# Interface replacements in a minibinder against a Micrococcus acetyltransferase

A leucine in a surface loop, surrounded by binder side chains, marks the site on this target, a GNAT-family acetyltransferase from Micrococcus.

Target sequence: MRSSHLIFHTVPWDHPVAHALRLAQHRELERITPPDSRYDAGTDPSPTDDPRYVIAQQRTTLDAIGGGGFRRIDPATAELKRLYLMPMSRGSGVSAELLTAVEDAAREAGFTRLVTEAAVFQDAGRRLYLRAGFTEAPAFEPYVGAVESVCYAKDLPTVDR

Starting 63-residue minibinder: GVIPKTAKQRRNYKKHYEKFLARLRELARTNPIYAAATEEQLRGFARNYTDQLVRSGVIDLDA

The two are predicted to dock like this:
């Protein structure tokens, strides 16, 4: 399905719709994390990192179906965090469309590089990043030494207008 | 955002915007994801939604 069926809204990280989507994501993560896992998903970004969130809305129903955010690591690099779709909205390339929208929002904010982290057991998310052109990369804080995390990076070249 | 230039464009923009805002208000009453959104935030959604449909050509302000 073409991206004309989704509308994206970049909002402050603490926007209540963004919060509700991250709560749904958290509840799902709790259900799927192996009981003996030492995985730590990390903490919410500091306000000083100027975090943003992109909400995906279905064009015809106006339903909020997922989102993903980013925060500044340094002037050129943002960390992608909290990529999520409601289970009933997965498939048919929707995850890739959302990821592209988050990349576009980060590029518009001036970043030229994205980094991200996934749990080693999150096969679908890891495959999504690889298919989108991310490559496995050295850990960044706070994931340095985190044995159940794997980190990825992607360059975001500037687009002439 | 989109800036309507004529009286016809302003009327058409307002018509679409108000229709979308009414739907978002209903969602805020019925959908937990929207339940904590403020009126100002719902207006922001409606404006951004309308702007994107105008930019994409789905909405024709001169119709």
């Amino acid at each position: 399905m073409r991206s004309s069926h989704l509308i994206f809204h970049t909002v402050p990280w603490d926007h209540p719709v963004a919060h509700a989507l991250r709560l749904a994501q958290h509840r799902e993560l709790e259900r799927i994390t192996p009981p003996d896992s030492r995985y730590d998903a990390g903490t919410d970004p500091s306000p000083t990192d100027d975090p943003r969130y992109v909400i995906a809305q279905q064009r015809t129903t106006l339903d909020a179906i997922g989102g993903g955010g980013f925060r500044r690591i340094d002037p050129a690099t943002a960390e992608l965090k909290r990529l999520y779709l409601m289970p009933m909205s997965r498939g048919s390339g929707v995850s890739a469309e959302l990821l592209t929208a988050v990349e576009d929002a980060a590029r518009e904010a001036g970043f030229t590089r994205l980094v991200t982290e996934a749990a080693v057991f999150q096969d679908a998310g890891r495959r999504l990043y690889l298919r989108a052109g991310f490559t496995e990369a050295p850990a960044f804080e706070p994931y340095v030494g985190a044995v159940e995390s794997v980190c990825y990076a992607k360059d975001l070249p500037t687009v002439d207008r | 955002g989109v800036i309507p230039k004529t009286a016809k464009q302003r009327r058409n923009y307002k018509k679409h915007y108000e229709k979308f805002l009414a739907r978002l208000r209903e969602l805020a009453r019925t959908n937990p994801i929207y339940a904590a959104a403020t009126e100002e935030q719902l207006r922001g959604f409606a404006r951004n939604y309308t702007d994107q449909l105008v930019r994409s050509g789905v909405i024709d302000l001169d119709a």

This leucine, Leu62, meets binder Arg23, Leu24 and Leu27 from helix 1 and Tyr49 from helix 2. In the connecting loop, binder Ile33 and Tyr34 lie against a target helix, while binder Asn48 and Gln52 hydrogen-bond to a target strand at Phe8.

All structures and binding changes here are computed, not measured. Each mutant carries replacements in the binder and is compared with the reference, the best design so far.

## 1. Y34F, Q41N and F45V

The binder is changed by Y34F, Q41N and F45V, and what follows is a large predicted impairment of binding. No reliable complex emerges. Phe34 lacks the hydroxyl for hydrogen bonding to target Gln57 and the Leu62 backbone, while the other replacements shorten side chains beside target His15. Their effects cannot be separated.

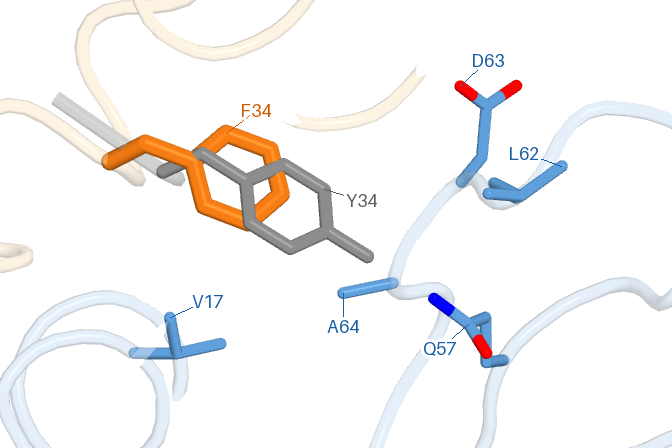
Y34F overlaid on the reference pose near target Val17, Gln57 and Leu62, with the old side chain gray, the new one orange and target residues blue. In every panel, a dashed line is a polar contact in that particular model; a bond that most other predictions lack is treated as absent in the text.

## 2. F45V and N48V

Think of F45V with N48V as a major downgrade to predicted binding. Binder Phe45 covers target His9, His15, Val17 and Ile55, and Asn48 hydrogen-bonds to target Phe8 and His9. Valine offers neither that reach nor that polarity, which may explain why the mutant cannot be placed convincingly.

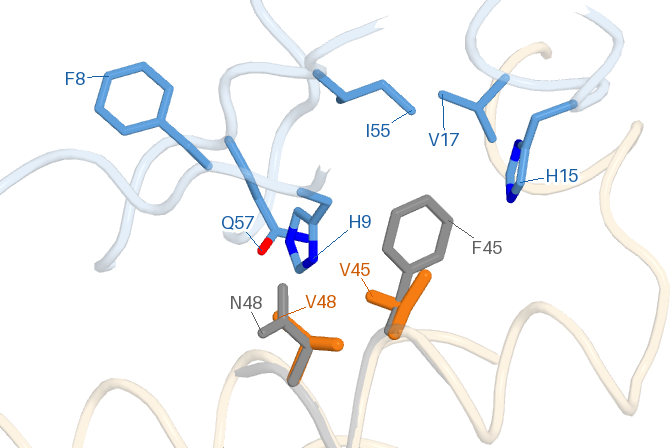
F45V and N48V overlaid on the reference pose near target Phe8, His9 and His15.

## 3. F45L and V58I

It would seem that F45L with V58I leaves predicted affinity higher. Binder Leu45 keeps only the target His9 contact, but Ile58 rests against target Arg59, which valine merely grazed, and binder Leu53 gains target Ile7. The added packing may outweigh the lost ring. This mutant becomes the reference.

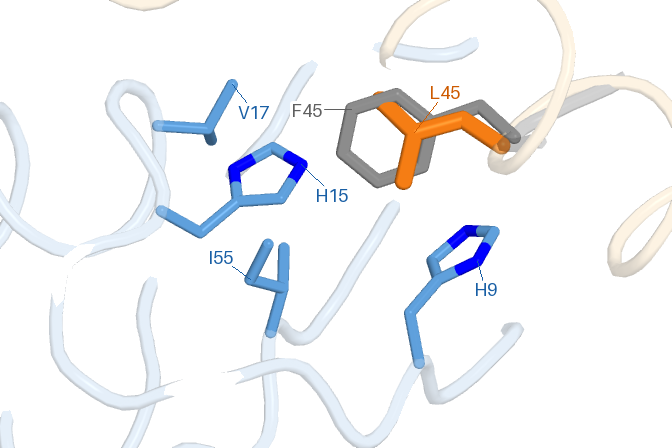
F45L beside target His9, His15, Val17 and Ile55.

## 4. L24M and L45I

The replacements L24M and L45I bring a severe impairment of modelled binding. The two positions still contact target Leu62 and His9, respectively, and small gains and losses elsewhere explain little. Isoleucine branches at its β-carbon and may suit this helical position less well than leucine, although Met24 could also be responsible.

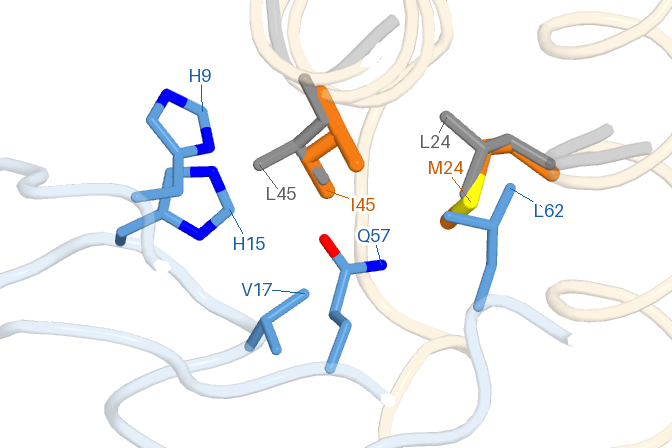
L45I and L24M beside target His9, His15 and Leu62.

## 5. A36L and Y49W

A36L with Y49W amounts to a steep downgrade in computed binding. The mutant's placement is uncertain. Binder Tyr49 fits among target Ile7, Arg59 and Leu62, where tryptophan may be too bulky. Leu36 also adds volume where alanine only brushes target Pro16.

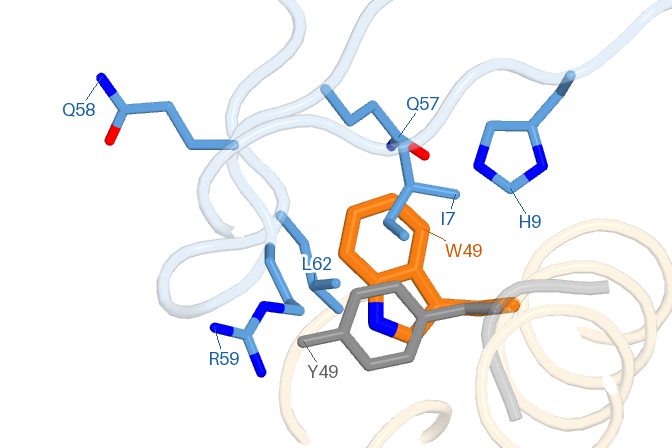
Y49W beside target Ile7, Arg59 and Leu62.

## 6. L24F and L45R

L24F and L45R appear to leave predicted affinity far lower. No dependable pose is found. Phenylalanine may crowd target Leu62, while arginine brings a long, charged chain to a spot where leucine makes a compact contact with target His9.

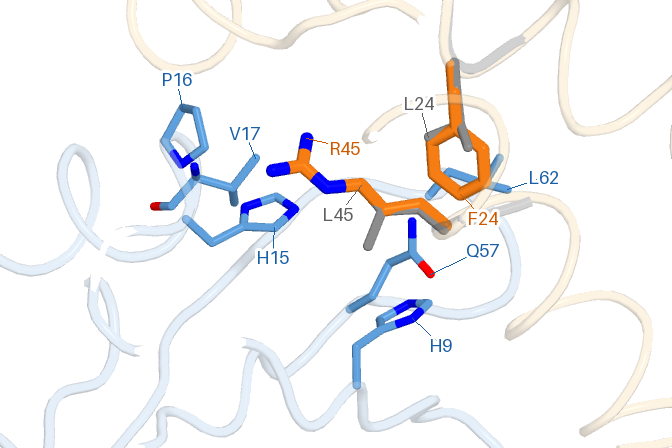
L24F and L45R overlaid on the reference pose near target His9, His15 and Leu62.

## 7. L53D and I58M

The binder receives L53D and I58M, and predicted binding is greatly impaired. Binder Asp53 forms a salt bridge with target Arg59 but gives up packing against it and Ile7, while Met58 scarcely reaches that arginine. The charge pair apparently fails to repay the lost packing, and aspartate is also a poor helix former.

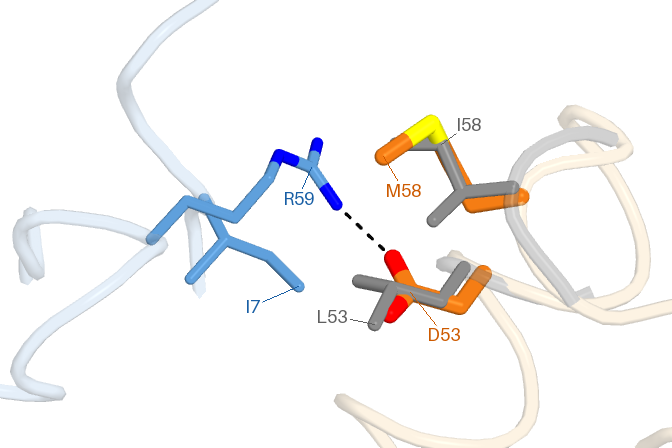
L53D and I58M beside target Ile7 and Arg59.

## 8. Y49T and I58D

Think of Y49T with I58D as neutral for predicted binding. Binder Thr49 loses tyrosine's packing and its hydrogen bond to the target Arg59 backbone. Compensation may come from new salt bridges, binder Asp58 to target Arg59 and binder Arg23 to target Asp63, and from binder Phe20 settling against target Leu62. The reference is unchanged.

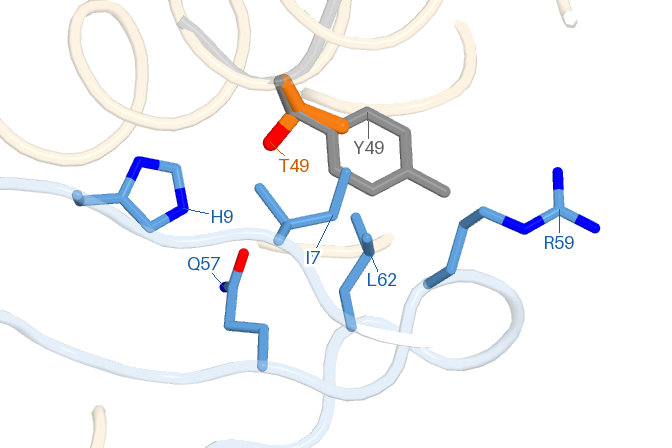
Y49T beside target Ile7, Arg59 and Leu62.

## 9. P32W and Q52E

It would seem that P32W with Q52E leaves computed affinity much lower. Binder Trp32 gains contact with target Ala20 and Ala24, but Glu52 loses the hydrogen bond to the target Phe8 backbone, and binder Leu53 leaves target Ile7. The new charge or the loss of proline's loop restraint could also matter.

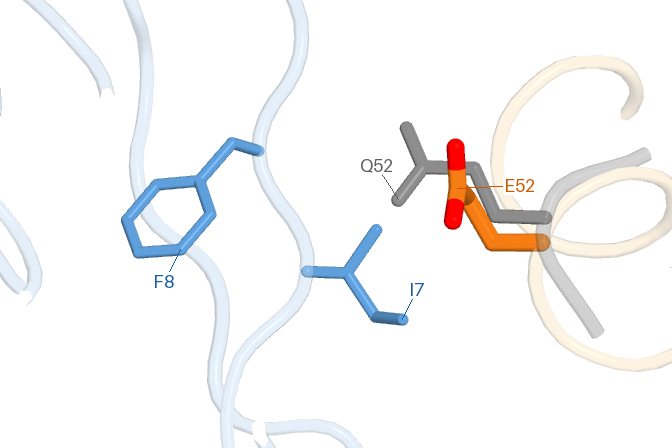
Q52E beside target Ile7 and Phe8.

## 10. Y34M and Q41K

With Y34M and Q41K, what follows is a large impairment of expected binding. The complex is no longer modelled reliably. Methionine cannot reproduce binder Tyr34's hydrogen bonds to target Gln57 and the Leu62 and Ala64 backbone, and lysine brings a charge toward target His15 and Pro16.

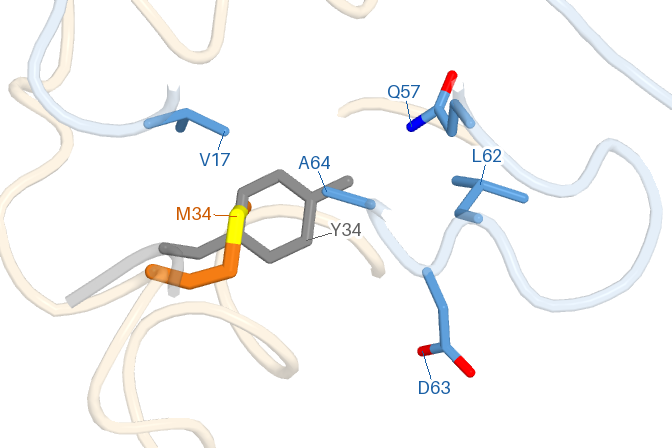
Y34M overlaid on the reference pose near target Gln57, Leu62 and Ala64.

## 11. Y49T and L53E

Y49T with L53E counts as a neutral change in modelled binding. Binder Thr49 again makes only glancing contacts. Glu53, longer than aspartate, both lies against target Arg59 and forms a salt bridge with it, perhaps offsetting the loss. Neither replacement is carried forward.

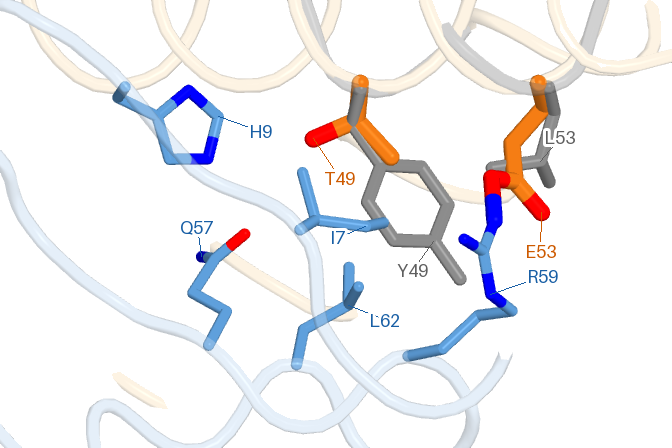
Y49T and L53E beside target Ile7, Arg59 and Leu62.

## 12. I33W, Q41T and Y49W

I33W, Q41T and Y49W seem to leave predicted affinity far lower. No credible arrangement emerges. Binder Ile33 nestles against target Ala20, Leu21 and Met86, where tryptophan may not fit. Trp49 accompanies a second large loss, though again with other replacements.

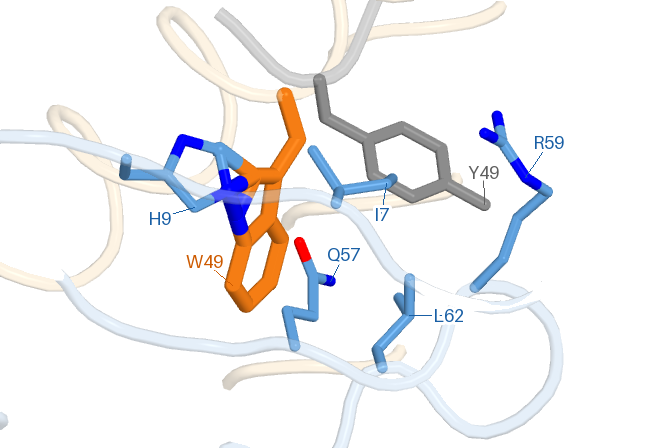
Y49W beside target Ile7, His9, Arg59 and Leu62.

## 13. A37Y, N48T and I58D

The binder is changed by A37Y, N48T and I58D, and computed binding is sharply impaired. Its pose is unresolved. Since mutant 8 tolerates Asp58, likelier causes are tyrosine crowding target Pro16 and Val17, or threonine missing asparagine's hydrogen bonds to target Phe8 and His9.

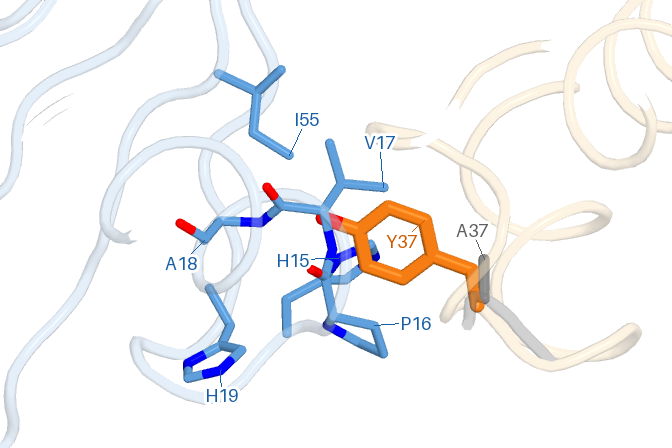
A37Y overlaid on the reference pose near target His15, Pro16 and Val17.

## 14. F20G and Q52N

Think of F20G with Q52N as making no real difference to predicted binding. Binder Phe20 only skims target Leu62, so little contact is lost. Asn52 keeps target Ile7 and exchanges the Phe8 hydrogen bond for one to target Arg59, suggesting that the original bond is replaceable. The reference stands.

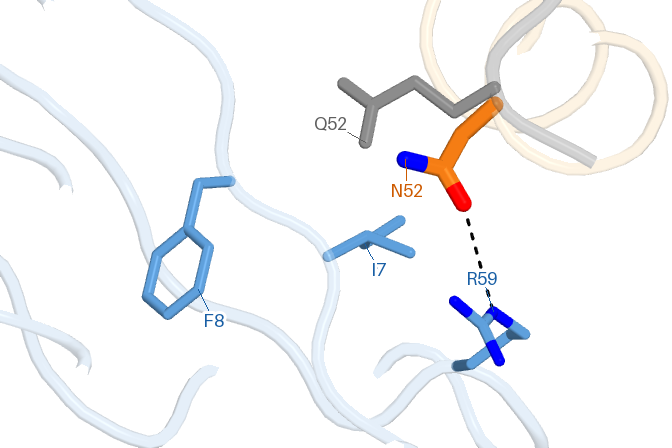
Q52N beside target Ile7, Phe8 and Arg59.

## 15. A36M, Q41H and Y49I

It would seem that A36M, Q41H and Y49I leave modelled affinity higher. Binder Met36 and His41 keep their predecessors' contacts, while Ile49 sits against target His9 and Leu62. Binder Phe20 closes onto Leu62, and binder Arg23 pairs with target Asp63. Both gains also appear in the neutral Thr49 mutants, so isoleucine's fuller packing may make the difference, although no mutant isolates it. This becomes the reference.

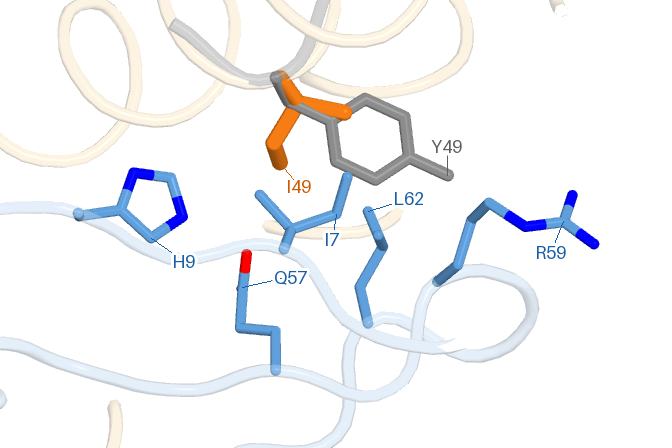
Y49I beside target His9, Arg59 and Leu62.

## 16. L27T, I33T and Y34W

L27T, I33T and Y34W bring a heavy impairment of predicted binding. The mutant finds no well-defined position. The threonines reduce the nonpolar surface facing target Leu62, Ala20 and Leu21, and tryptophan probably cannot match binder Tyr34's hydrogen-bond geometry.

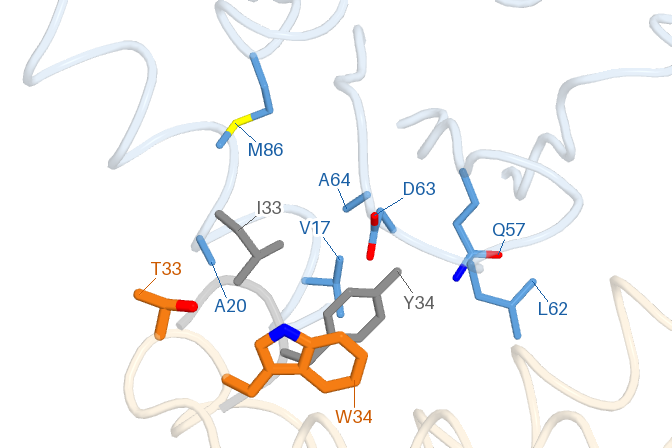
Y34W and I33T overlaid on the reference pose near target Ala20, Gln57, Leu62 and Met86.

## 17. R23G, L45T and L53V

R23G, L45T and L53V together are a large downgrade to expected binding. No trustworthy complex results. Glycine removes the salt bridge to target Asp63, while shorter, β-branched residues replace the helical leucines facing target His9 and Ile7. All three could also weaken the binder's helices.

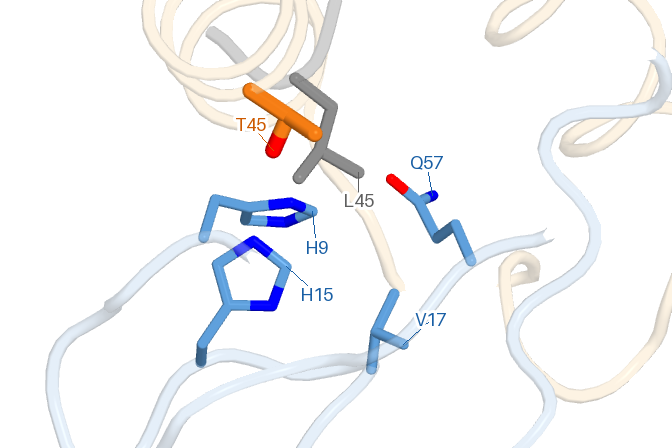
L45T beside target His9, His15 and Val17.

## 18. I33K, Y34K and I58V

I33K, Y34K and I58V appear to leave computed affinity much lower. The binding mode is uncertain. Two lysines would face the nonpolar target patch of Val17, Ala20, Leu21 and Ala64, where burying charge is probably costly. Valine also shortens the side chain facing target Arg59.

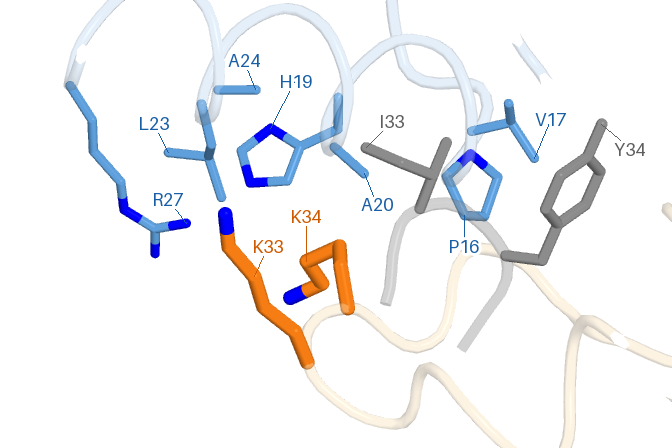
I33K and Y34K overlaid on the reference pose near target Val17, Ala20 and Ala24.

## What the predictions favor

Mutant 15 is the best design overall, with far better predicted binding than the start. It carries A36M, Q41H, F45L, Y49I and V58I.

Final sequence: GVIPKTAKQRRNYKKHYEKFLARLRELARTNPIYAMATEEHLRGLARNITDQLVRSGIIDLDA

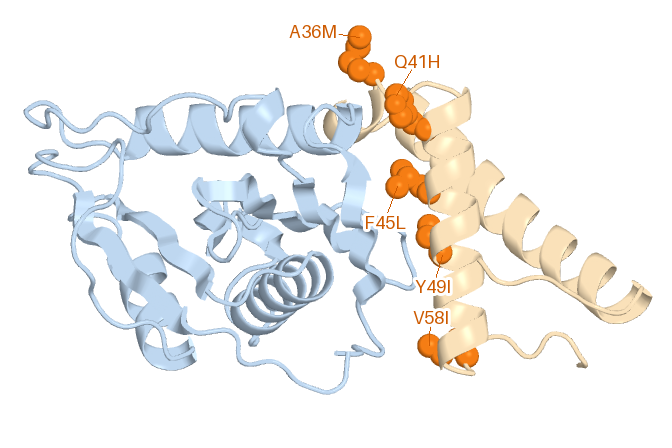
The final complex, with the target pale blue, the binder pale orange and side chains that differ from the start as orange spheres.

Because every mutant combines replacements, single-position preferences are inferences. The predictions favor enclosing target Leu62 with binder Leu24, Leu27 and Ile49, with Arg23 alongside to pair with target Asp63. In the binder loop, they favor nonpolar Ile33 and a tyrosine at 34, which both packs and hydrogen-bonds. Every mutant altering either fares much worse.

Along binder helix 2 and beyond, they favor Leu45 against target His9 and His15, amides at 48 and 52 for hydrogen bonding, and Leu53 and Ile58 against target Arg59. Mutants offering that arginine an acidic partner at best break even. The features to avoid in the binder are β-branched or charged residues at 45, tryptophan at 49, loss of Asn48, and charge or extra bulk at 33 and 34.